Engineer: How does a nanobody grip a mostly helical surface where small hydrophobic side chains lie among lysines, glutamate and glutamine? That is the problem posed by this site on a PadR family transcriptional regulator from Sporomusaceae.

The target is: MPHRTEDYQTWVKVITALFILSILEEGAAHGNKINEEIKRRTDKMLNPNPNVLYPLLRVMEEKGYIAGSWDNVSTRNKRVYTINDCGKASIPALREKVDQHLCAAEQKLKMIRSSLLARSQEEKE

The starting nanobody is: EVQLVESGGGVVQPGGSLRLSCAASGFTFSSYFMYWYRQAAGIERELIATILVSGGTHYVDSVKGRFTISRDNSENTMYLQMNSLRAEDTGLYYCARDDDKGLGADYWGQGTLVTVSS

Here is the predicted structure of the unmutated complex.
Amino acid sequence: MPHRTEDYQTWVKVITALFILSILEEGAAHGNKINEEIKRRTDKMLNPNPNVLYPLLRVMEEKGYIAGSWDNVSTRNKRVYTINDCGKASIPALREKVDQHLCAAEQKLKMIRSSLLARSQEEKE
Amino acid sequence: EVQLVESGGGVVQPGGSLRLSCAASGFTFSSYFMYWYRQAAGIERELIATILVSGGTHYVDSVKGRFTISRDNSENTMYLQMNSLRAEDTGLYYCARDDDKGLGADYWGQGTLVTVSS
């Protein structure tokens, strides 16, 4: 069965993954820095839940898009992430997925507006 | 139900060419991004080429200019044209379907073996 009831939460993960890769193209970063950058870049309209962000980072590491290592200077066991070639190569596909999702969301909003603000019957356009 | 079946692998000399095919079934092929991955011995599978629904294509640097991904939506088939093959291209080549709800691929073929040797 297609995934219907979790579309919003699913697309937050895909959008977050694209942000993670984009941020790491600019330099290595800890998870906290990544979260701060997402908030900054979206004027706080996105605020990824740590319970979503860190599992996503783990999945991306397992799939070989990013690499993690422990910060030898920190005593807090913070993990530093970097993007690799597979991660860079995945960006165009992720961009297209985000664009397709946004287009679908825009279409839904358009149909809601049309339904609620439709003109009287019998009018010609 | 989703099936991806690769073919076209074989043994070829350095500088040679091969064309891989991926026959897809059990889903609306034209609605999905598709990938080629390869796996050399002792190494994790790596993404090498992507073809988008729009027809846009993307490659890792190691194959750019030598490999061409394409698709024929009327035949539910994806291709990988591999030219100027090198020993380093030896490995198992997988086609994969994009996970439209997640990151990466959700379905994979069994793989087709490409061996580049003299």
């Amino acid at each position: 069965m297609p995934h219907r009831t979790e579309d919003y939460q699913t697309w937050v993960k895909v959008i977050t993954a694209l942000f993670i890769l984009s941020i790491l193209e600019e330099g290595a970063a800890h998870g906290n820095k990544i979260n701060e950058e997402i908030k900054r870049r979206t004027d706080k309209m996105l605020n990824p839940n740590p319970n979503v962000l860190y599992p996503l980072l783990r999945v991306m590491e397992e799939k070989g898009y990013i690499a993690g290592s422990w910060d030898n200077v920190s005593t807090r066991n913070k993990r530093v992430y970097t993007i690799n070639d597979c991660g860079k190569a995945s960006i165009p596909a992720l961009r297209e997925k985000v664009d397709q999702h946004l287009c679908a969301a825009e279409q839904k909003l358009k149909m809601i507006r049309s339904s609620l603000l439709a003109r009287s019957q019998e009018e010609k356009e | 139900e989703v099936q991806l079946v690769e073919s076209g692998g074989g043994v070829v000399q350095p500088g040679g060419s091969l064309r891989l095919s991926c026959a897809a079934s059990g889903f609306t092929f034209s609605s999905y991004f598709m990938y080629w991955y390869r796996q050399a011995a002792g190494i994790e599978r790596e993404l090498i080429a992507t073809i988008l629904v729009s027809g846009g294509t993307h490659y890792v640097d190691s194959v750019k200019g030598r490999f061409t991904i394409s698709r024929d939506n009327s035949e539910n088939t994806m291709y990988l044209q591999m030219n100027s093959l090198r020993a380093e291209d030896t490995g198992l080549y997988y086609c994969a379907r994009d996970d439209d709800k997640g990151l990466g691929a959700d379905y994979w073929g069994q793989g087709t073996l490409v061996t580049v040797s003299s």

Analyst: Every binding verdict here, like every structure, is computed rather than measured. Numbering runs sequentially along each chain, with no antibody scheme.

Engineer: In the binder's CDR2, Val53 grazes target Gln100. Is the V53T mutant predicted to bind more strongly or more weakly than the start?

Analyst: More strongly, so it becomes the running best. Thr53 still only grazes Gln100, while binder framework residue Leu47 now meets target Ser90. A hydroxyl may suit the polar neighbor, but the contacts don't settle the reason.

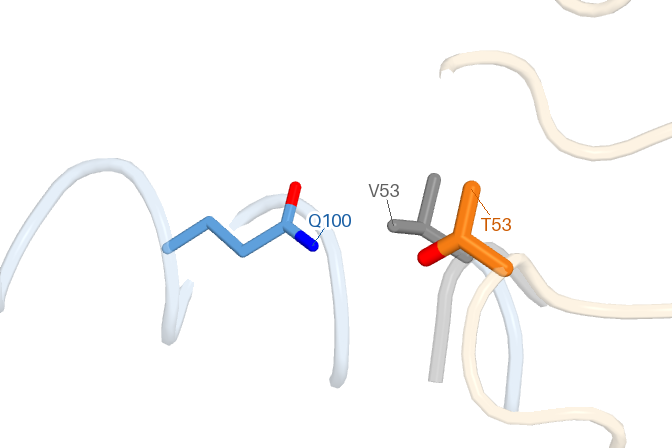
V53T beside target Gln100, with the old side chain gray, the new one orange and target residues blue. These views use one predicted model apiece and draw its polar contacts as dashes; only those that persist from model to model count as bonds in the text.

Engineer: His58 in CDR2 rests against target Pro92. Is predicted binding preserved, improved or reduced following H58I?

Analyst: Preserved, and the running best stays. Ile58 spreads over target Ala89, Pro92 and Ala93, and binder Thr53 hydrogen-bonds to Gln100, yet these additions bring no clear benefit.

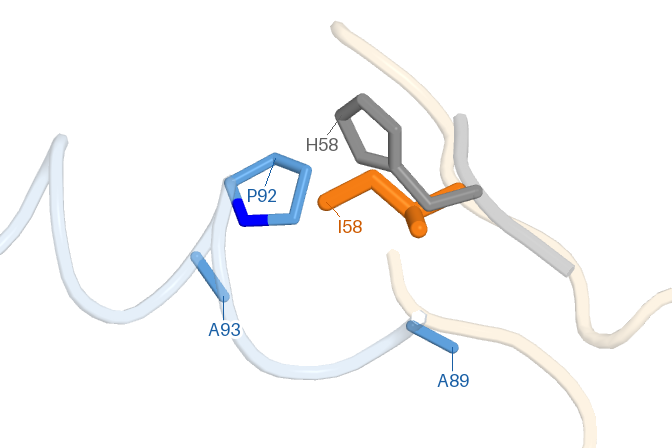
H58I with target Ala89, Pro92 and Ala93.

Engineer: In CDR3, Asp98 lies against target Lys97 in a salt bridge, and the Gly102 backbone hydrogen-bonds to that lysine. What's the verdict on D98Y+G102R?

Analyst: Unfavorable: far weaker predicted binding, with no reliable placement on the target. Removing a negative charge and adding a positive one near Lys97 plausibly spoils its surroundings, though neither swap can be blamed alone.

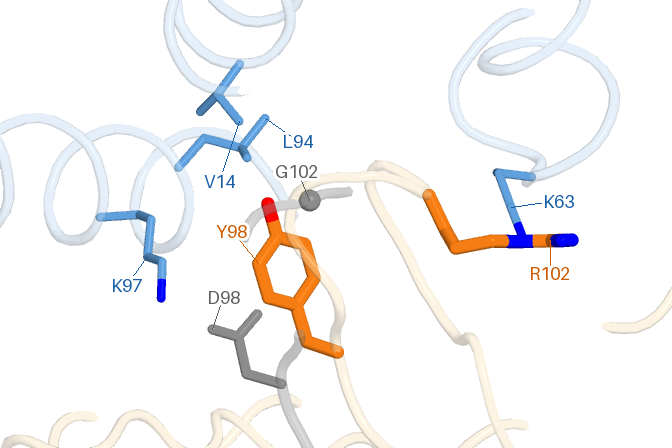
D98Y+G102R with target Val14, Lys63, Leu94 and Lys97.

Engineer: Thr50 in CDR2 brushes target Ala93. Does T50A help?

Analyst: No, predicted binding stays about the same, so the swap isn't kept. Ala50 has no consistent contact, while binder Thr53 hydrogen-bonds to target Glu96 and Gln100, and the binder's Ser54 backbone to Glu96. The threonine at position 50 seems dispensable.

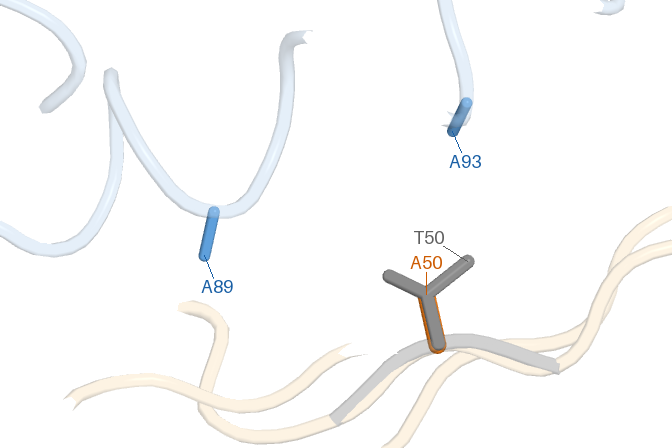
T50A with target Ala89 and Ala93.

Engineer: Lys101 in CDR3 only just reaches target Thr10. Would ordering K101T give me a better binder?

Analyst: No, a far worse one is predicted, with no trustworthy bound arrangement. So light a contact doesn't explain that. In the starting design Lys101 forms a salt bridge with target Asp7, so its charge or reach may matter.

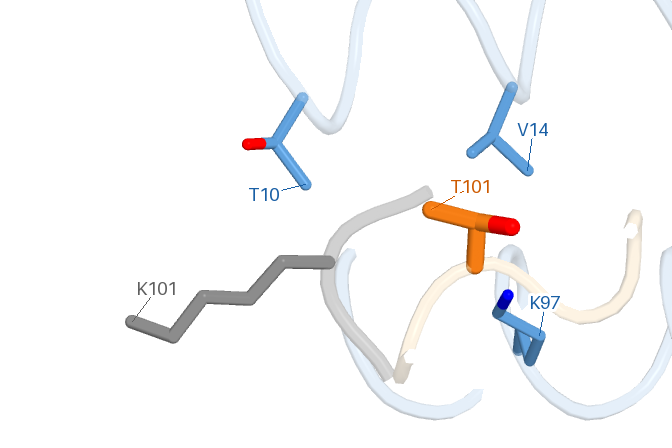
K101T laid onto the earlier design's pose, with target Thr10, Val14 and Lys97.

Engineer: The backbone of CDR3's Gly104 hydrogen-bonds to target Tyr65. True or false: G104S weakens binding.

Analyst: True, in the prediction. Ser104 touches and hydrogen-bonds to target Lys63, and the backbone bond to Tyr65 now comes from binder Leu103. Glycine may allow a loop shape that serine strains.

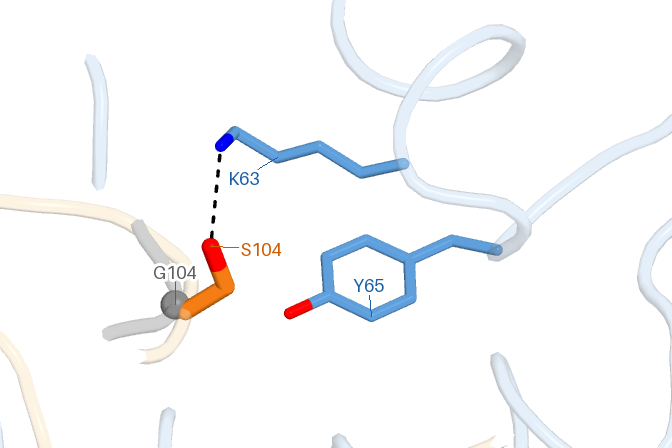
G104S with target Lys63 and Tyr65.

Engineer: Asp99 in CDR3 makes a backbone hydrogen bond to target Lys97. Is the D99R mutant stronger or weaker than the running best?

Analyst: Weaker, as modelled, and its placement is uncertain. Arginine could in principle keep a backbone bond, so the likelier trouble is reversing the charge near target Lys13 and Lys97.

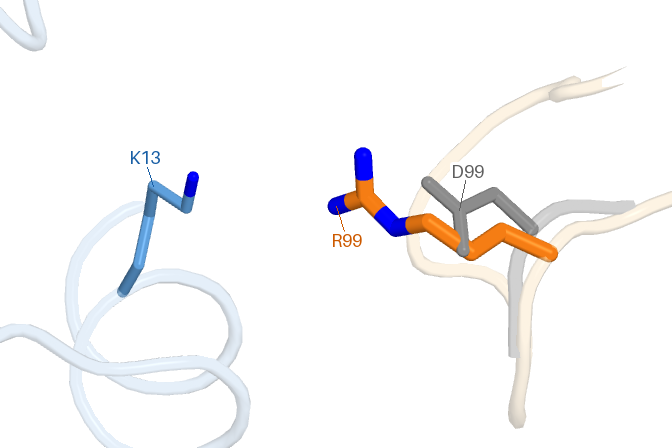
D99R laid onto the earlier design's pose, with target Lys13.

Engineer: Back to binder Lys101 and its light touch on target Thr10. Is binding preserved, improved or reduced with K101S?

Analyst: Greatly reduced in the prediction, with no dependable pose. Serine lacks threonine's branching, so losing the lysine looks like the shared cause.

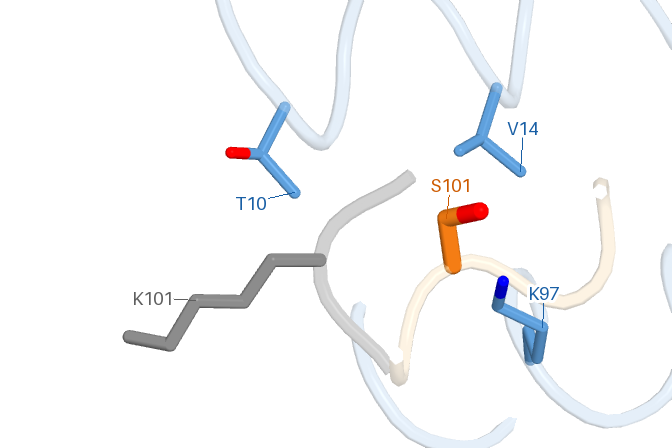
K101S laid onto the earlier design's pose, with target Thr10, Val14 and Lys97.

Engineer: What's the verdict on H58N, replacing the binder histidine that sits on target Pro92?

Analyst: Indifferent: no real predicted change, and His58 stays. Asn58 also sits on Pro92. Histidine, isoleucine and asparagine all manage that contact, which suggests a tolerant position.

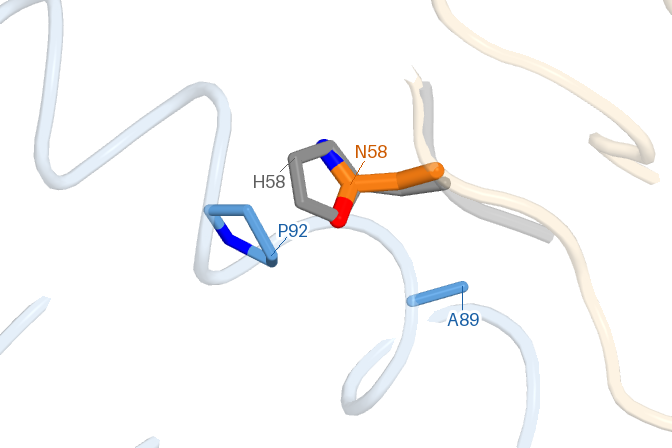
H58N with target Ala89 and Pro92.

Engineer: Does T50Y improve binding, given that binder Thr50 only skims target Ala93?

Analyst: No, computed binding is about level, so Thr50 remains. Tyr50 leans on Ala93 and hydrogen-bonds to the target backbone at Ala89 and Ala93, while binder Leu47 leaves Ser90. These changes may offset each other, or the position may simply matter little.

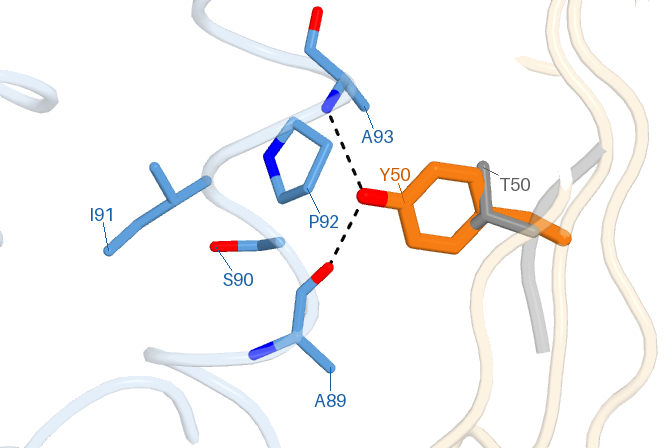
T50Y with target Ala89, Ser90, Ile91, Pro92 and Ala93.

Engineer: Leu52 in CDR2 lies against target Ala93. Would ordering L52Y get me a better binder?

Analyst: Yes, a better one is predicted, and L52Y joins V53T in the running best. Tyr52 covers target Ala93 and Glu96. Binder Phe33 gains contact with Gln100, binder Tyr35 meets Ala93, and Thr53 hydrogen-bonds to Gln100. Meanwhile binder Leu47 loses target Ser90, and Leu103 loses target Val14 and Lys63. The broader ring probably seats the binder better along the helix bearing Ala93.

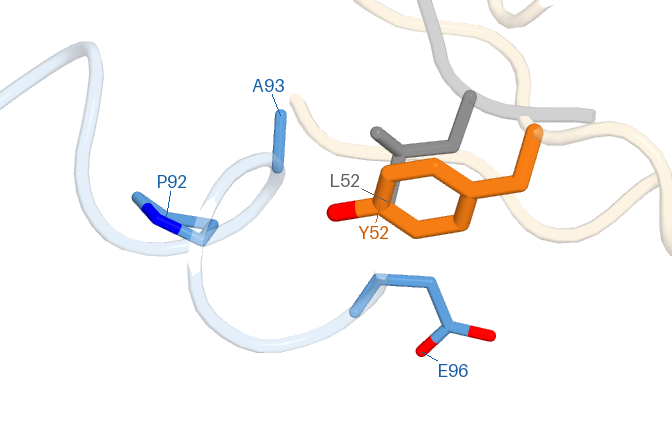
L52Y with target Pro92, Ala93 and Glu96.

Engineer: Ser31 in CDR1 contacts target Pro2. True or false: S31G makes binding weaker.

Analyst: False; predicted binding hardly shifts, and the running best is unchanged. Gly31 makes no lasting contact, so touching the target's N-terminal end seems to be worth little.

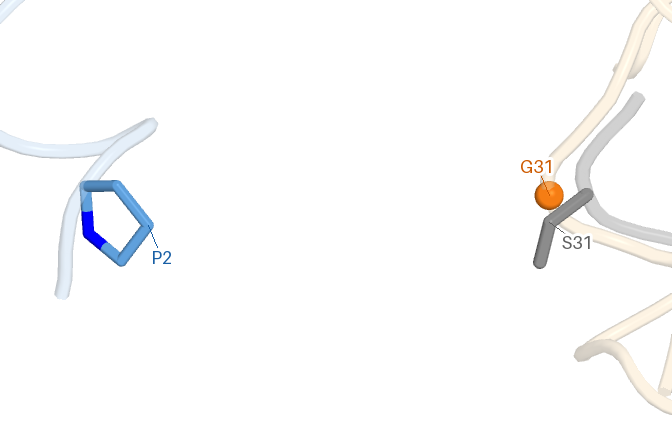
S31G with target Pro2.

Engineer: Phe33 in CDR1 nestles among target Ala93, Glu96, Lys97 and Gln100. Is the F33Y mutant stronger or weaker?

Analyst: Far weaker by prediction, and it cannot be placed with confidence. Tyrosine adds only a hydroxyl, so I infer a snug fit with no room or hydrogen-bonding partner for it.

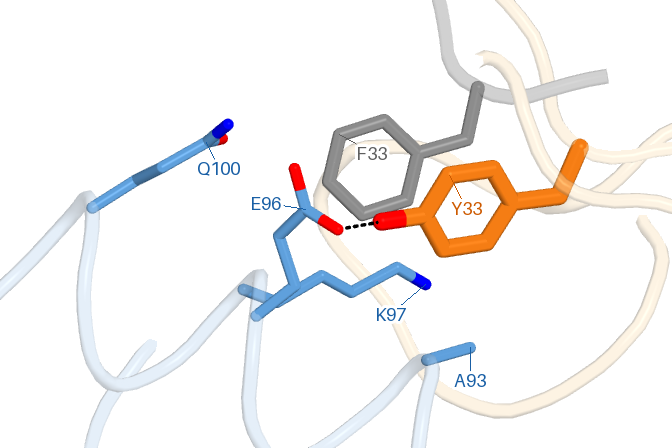
F33Y with target Ala93, Glu96, Lys97 and Gln100.

Engineer: Tyr35 in CDR1 rests on target Ala93, and binder Lys101 now lies against target Thr5. What's the verdict on Y35W+K101V?

Analyst: Unfavorable: much weaker computed binding. Trp35 keeps the Ala93 contact, Val101 grazes target Thr10, and binder Asp98 loses its packing against Lys97. Losing the lysine fits the earlier pattern, but this pair doesn't separate the swaps.

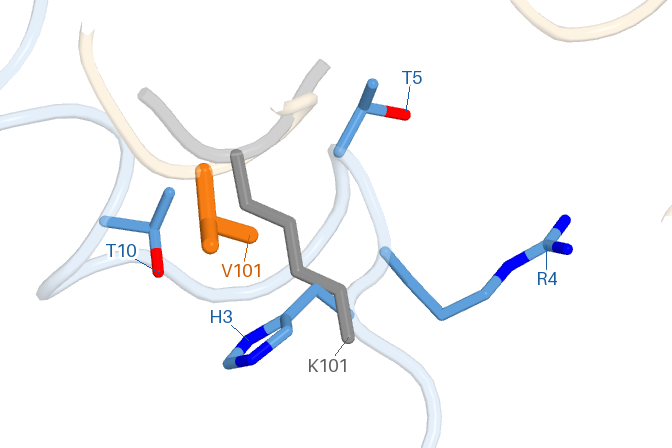
K101V with target His3, Arg4, Thr5 and Thr10.

Engineer: With Tyr52 in place and binder Lys101 against target Thr5, does K101T alone help?

Analyst: No, it is again predicted to bind far worse, with no credible pose. The need for lysine apparently survives the CDR2 change, even though its modelled partners vary.

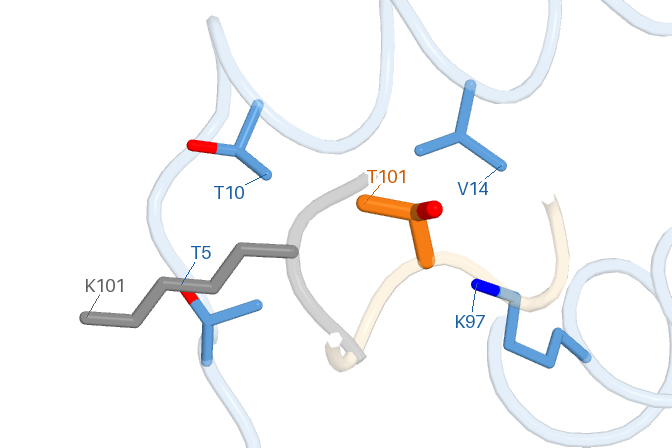
K101T laid onto the earlier design's pose, with target Thr5, Thr10, Val14 and Lys97.

Engineer: Would ordering Y35W alone, changing the binder ring that rests on target Ala93, give me a better binder?

Analyst: No, expect a worse one, though the drop is smaller than with K101V alongside. Trp35 only brushes target Tyr65 and Ala93, suggesting that the bulkier ring fits less closely.

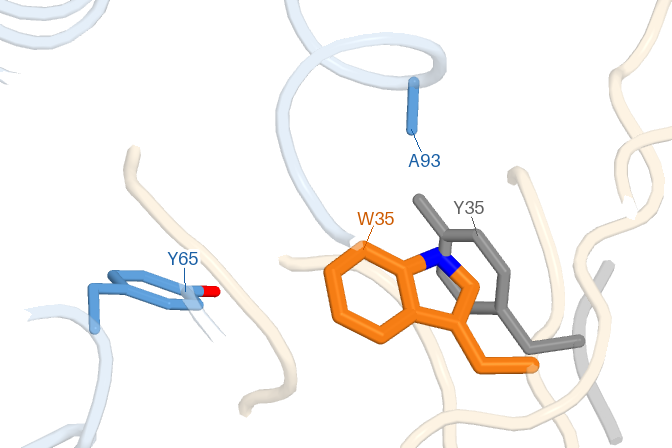
Y35W with target Tyr65 and Ala93.

Engineer: Binder Phe33 contacts target Ala93, Glu96, Lys97 and Gln100, and binder Thr53 hydrogen-bonds to Gln100. True or false: F33H+T53W weakens binding.

Analyst: True, predicted binding falls sharply and the pose is unresolved. Histidine is smaller and more polar than phenylalanine, while tryptophan trades threonine's hydroxyl for bulk. Either or both could be responsible.

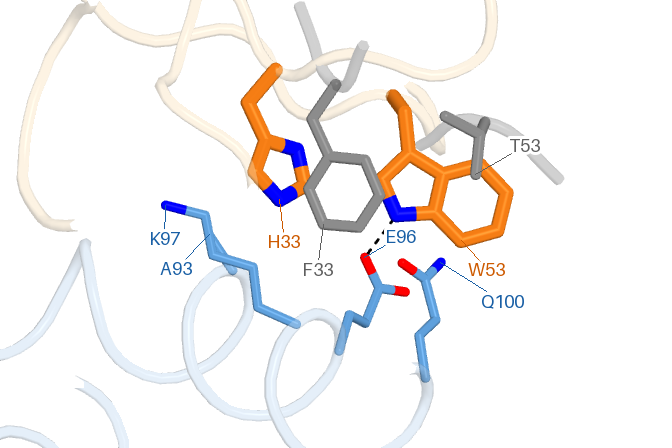
F33H+T53W with target Ala93, Glu96, Lys97 and Gln100.

Engineer: Binder Ser31 touches target Pro2, while Ala105 in CDR3 has no regular partner. Is binding preserved, improved or reduced following S31D+A105P?

Analyst: Improved in the prediction, so both swaps are kept. Asp31 has no persistent contact, and Pro105 skims target Lys63 and Tyr65. Binder Tyr52 gains a hydrogen bond to the Pro92 backbone, the Lys101 backbone bonds to target Lys13, and Leu103 regains Val14. Packing of Asp98 against Lys97 and of Leu103 against Tyr65 is lost, as is Gly104's backbone bond to Tyr65. Proline may stiffen CDR3, and aspartate may complement the target's positive charges, but neither swap is isolated.

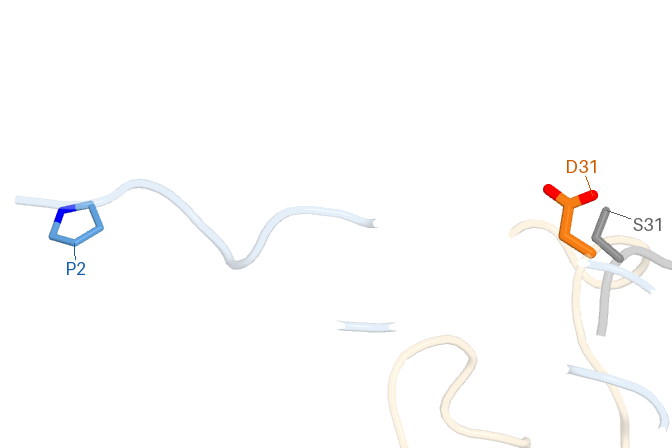
S31D with target Pro2.

Engineer: Which design ranks best overall?

Analyst: The one carrying S31D+L52Y+V53T+A105P. Its predicted binding is far better than the start's, and its interface is modelled with confidence.

Its sequence is: EVQLVESGGGVVQPGGSLRLSCAASGFTFSDYFMYWYRQAAGIERELIATIYTSGGTHYVDSVKGRFTISRDNSENTMYLQMNSLRAEDTGLYYCARDDDKGLGPDYWGQGTLVTVSS

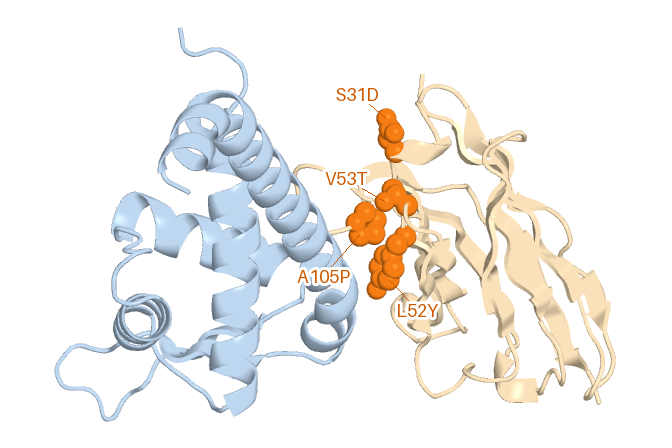
The whole final complex, with the target pale blue, the binder pale orange and side chains that differ from the start as orange spheres.

Engineer: So what does this target want from a binder?

Analyst: The predictions favor aromatic rings fitted closely around target Ala93, whose small side chain likely lets them approach the helix. On the binder that means phenylalanine at 33, tyrosine at 35 and tyrosine at 52, with threonine at 53 offering a hydrogen bond to target Gln100.

In CDR3, they favor surrounding target Lys97 with the Asp98 salt bridge and backbone hydrogen bonds from Asp99 and Gly102. They also favor lysine at 101, although its contacts don't fully explain why, and glycine at 104. Binder Leu103, never swapped here, supplies hydrophobic contact with target Val14, Ala17 and Lys63. Asp31 and Pro105 are supported only as a pair.

They argue against a hydroxyl on the ring at binder position 33, tryptophan at 35, short side chains at 101, serine at 104, and arginine among the residues that hold target Lys97. Binder positions 50 and 58 accept quite different side chains, but extra contacts there bring no clear predicted gain.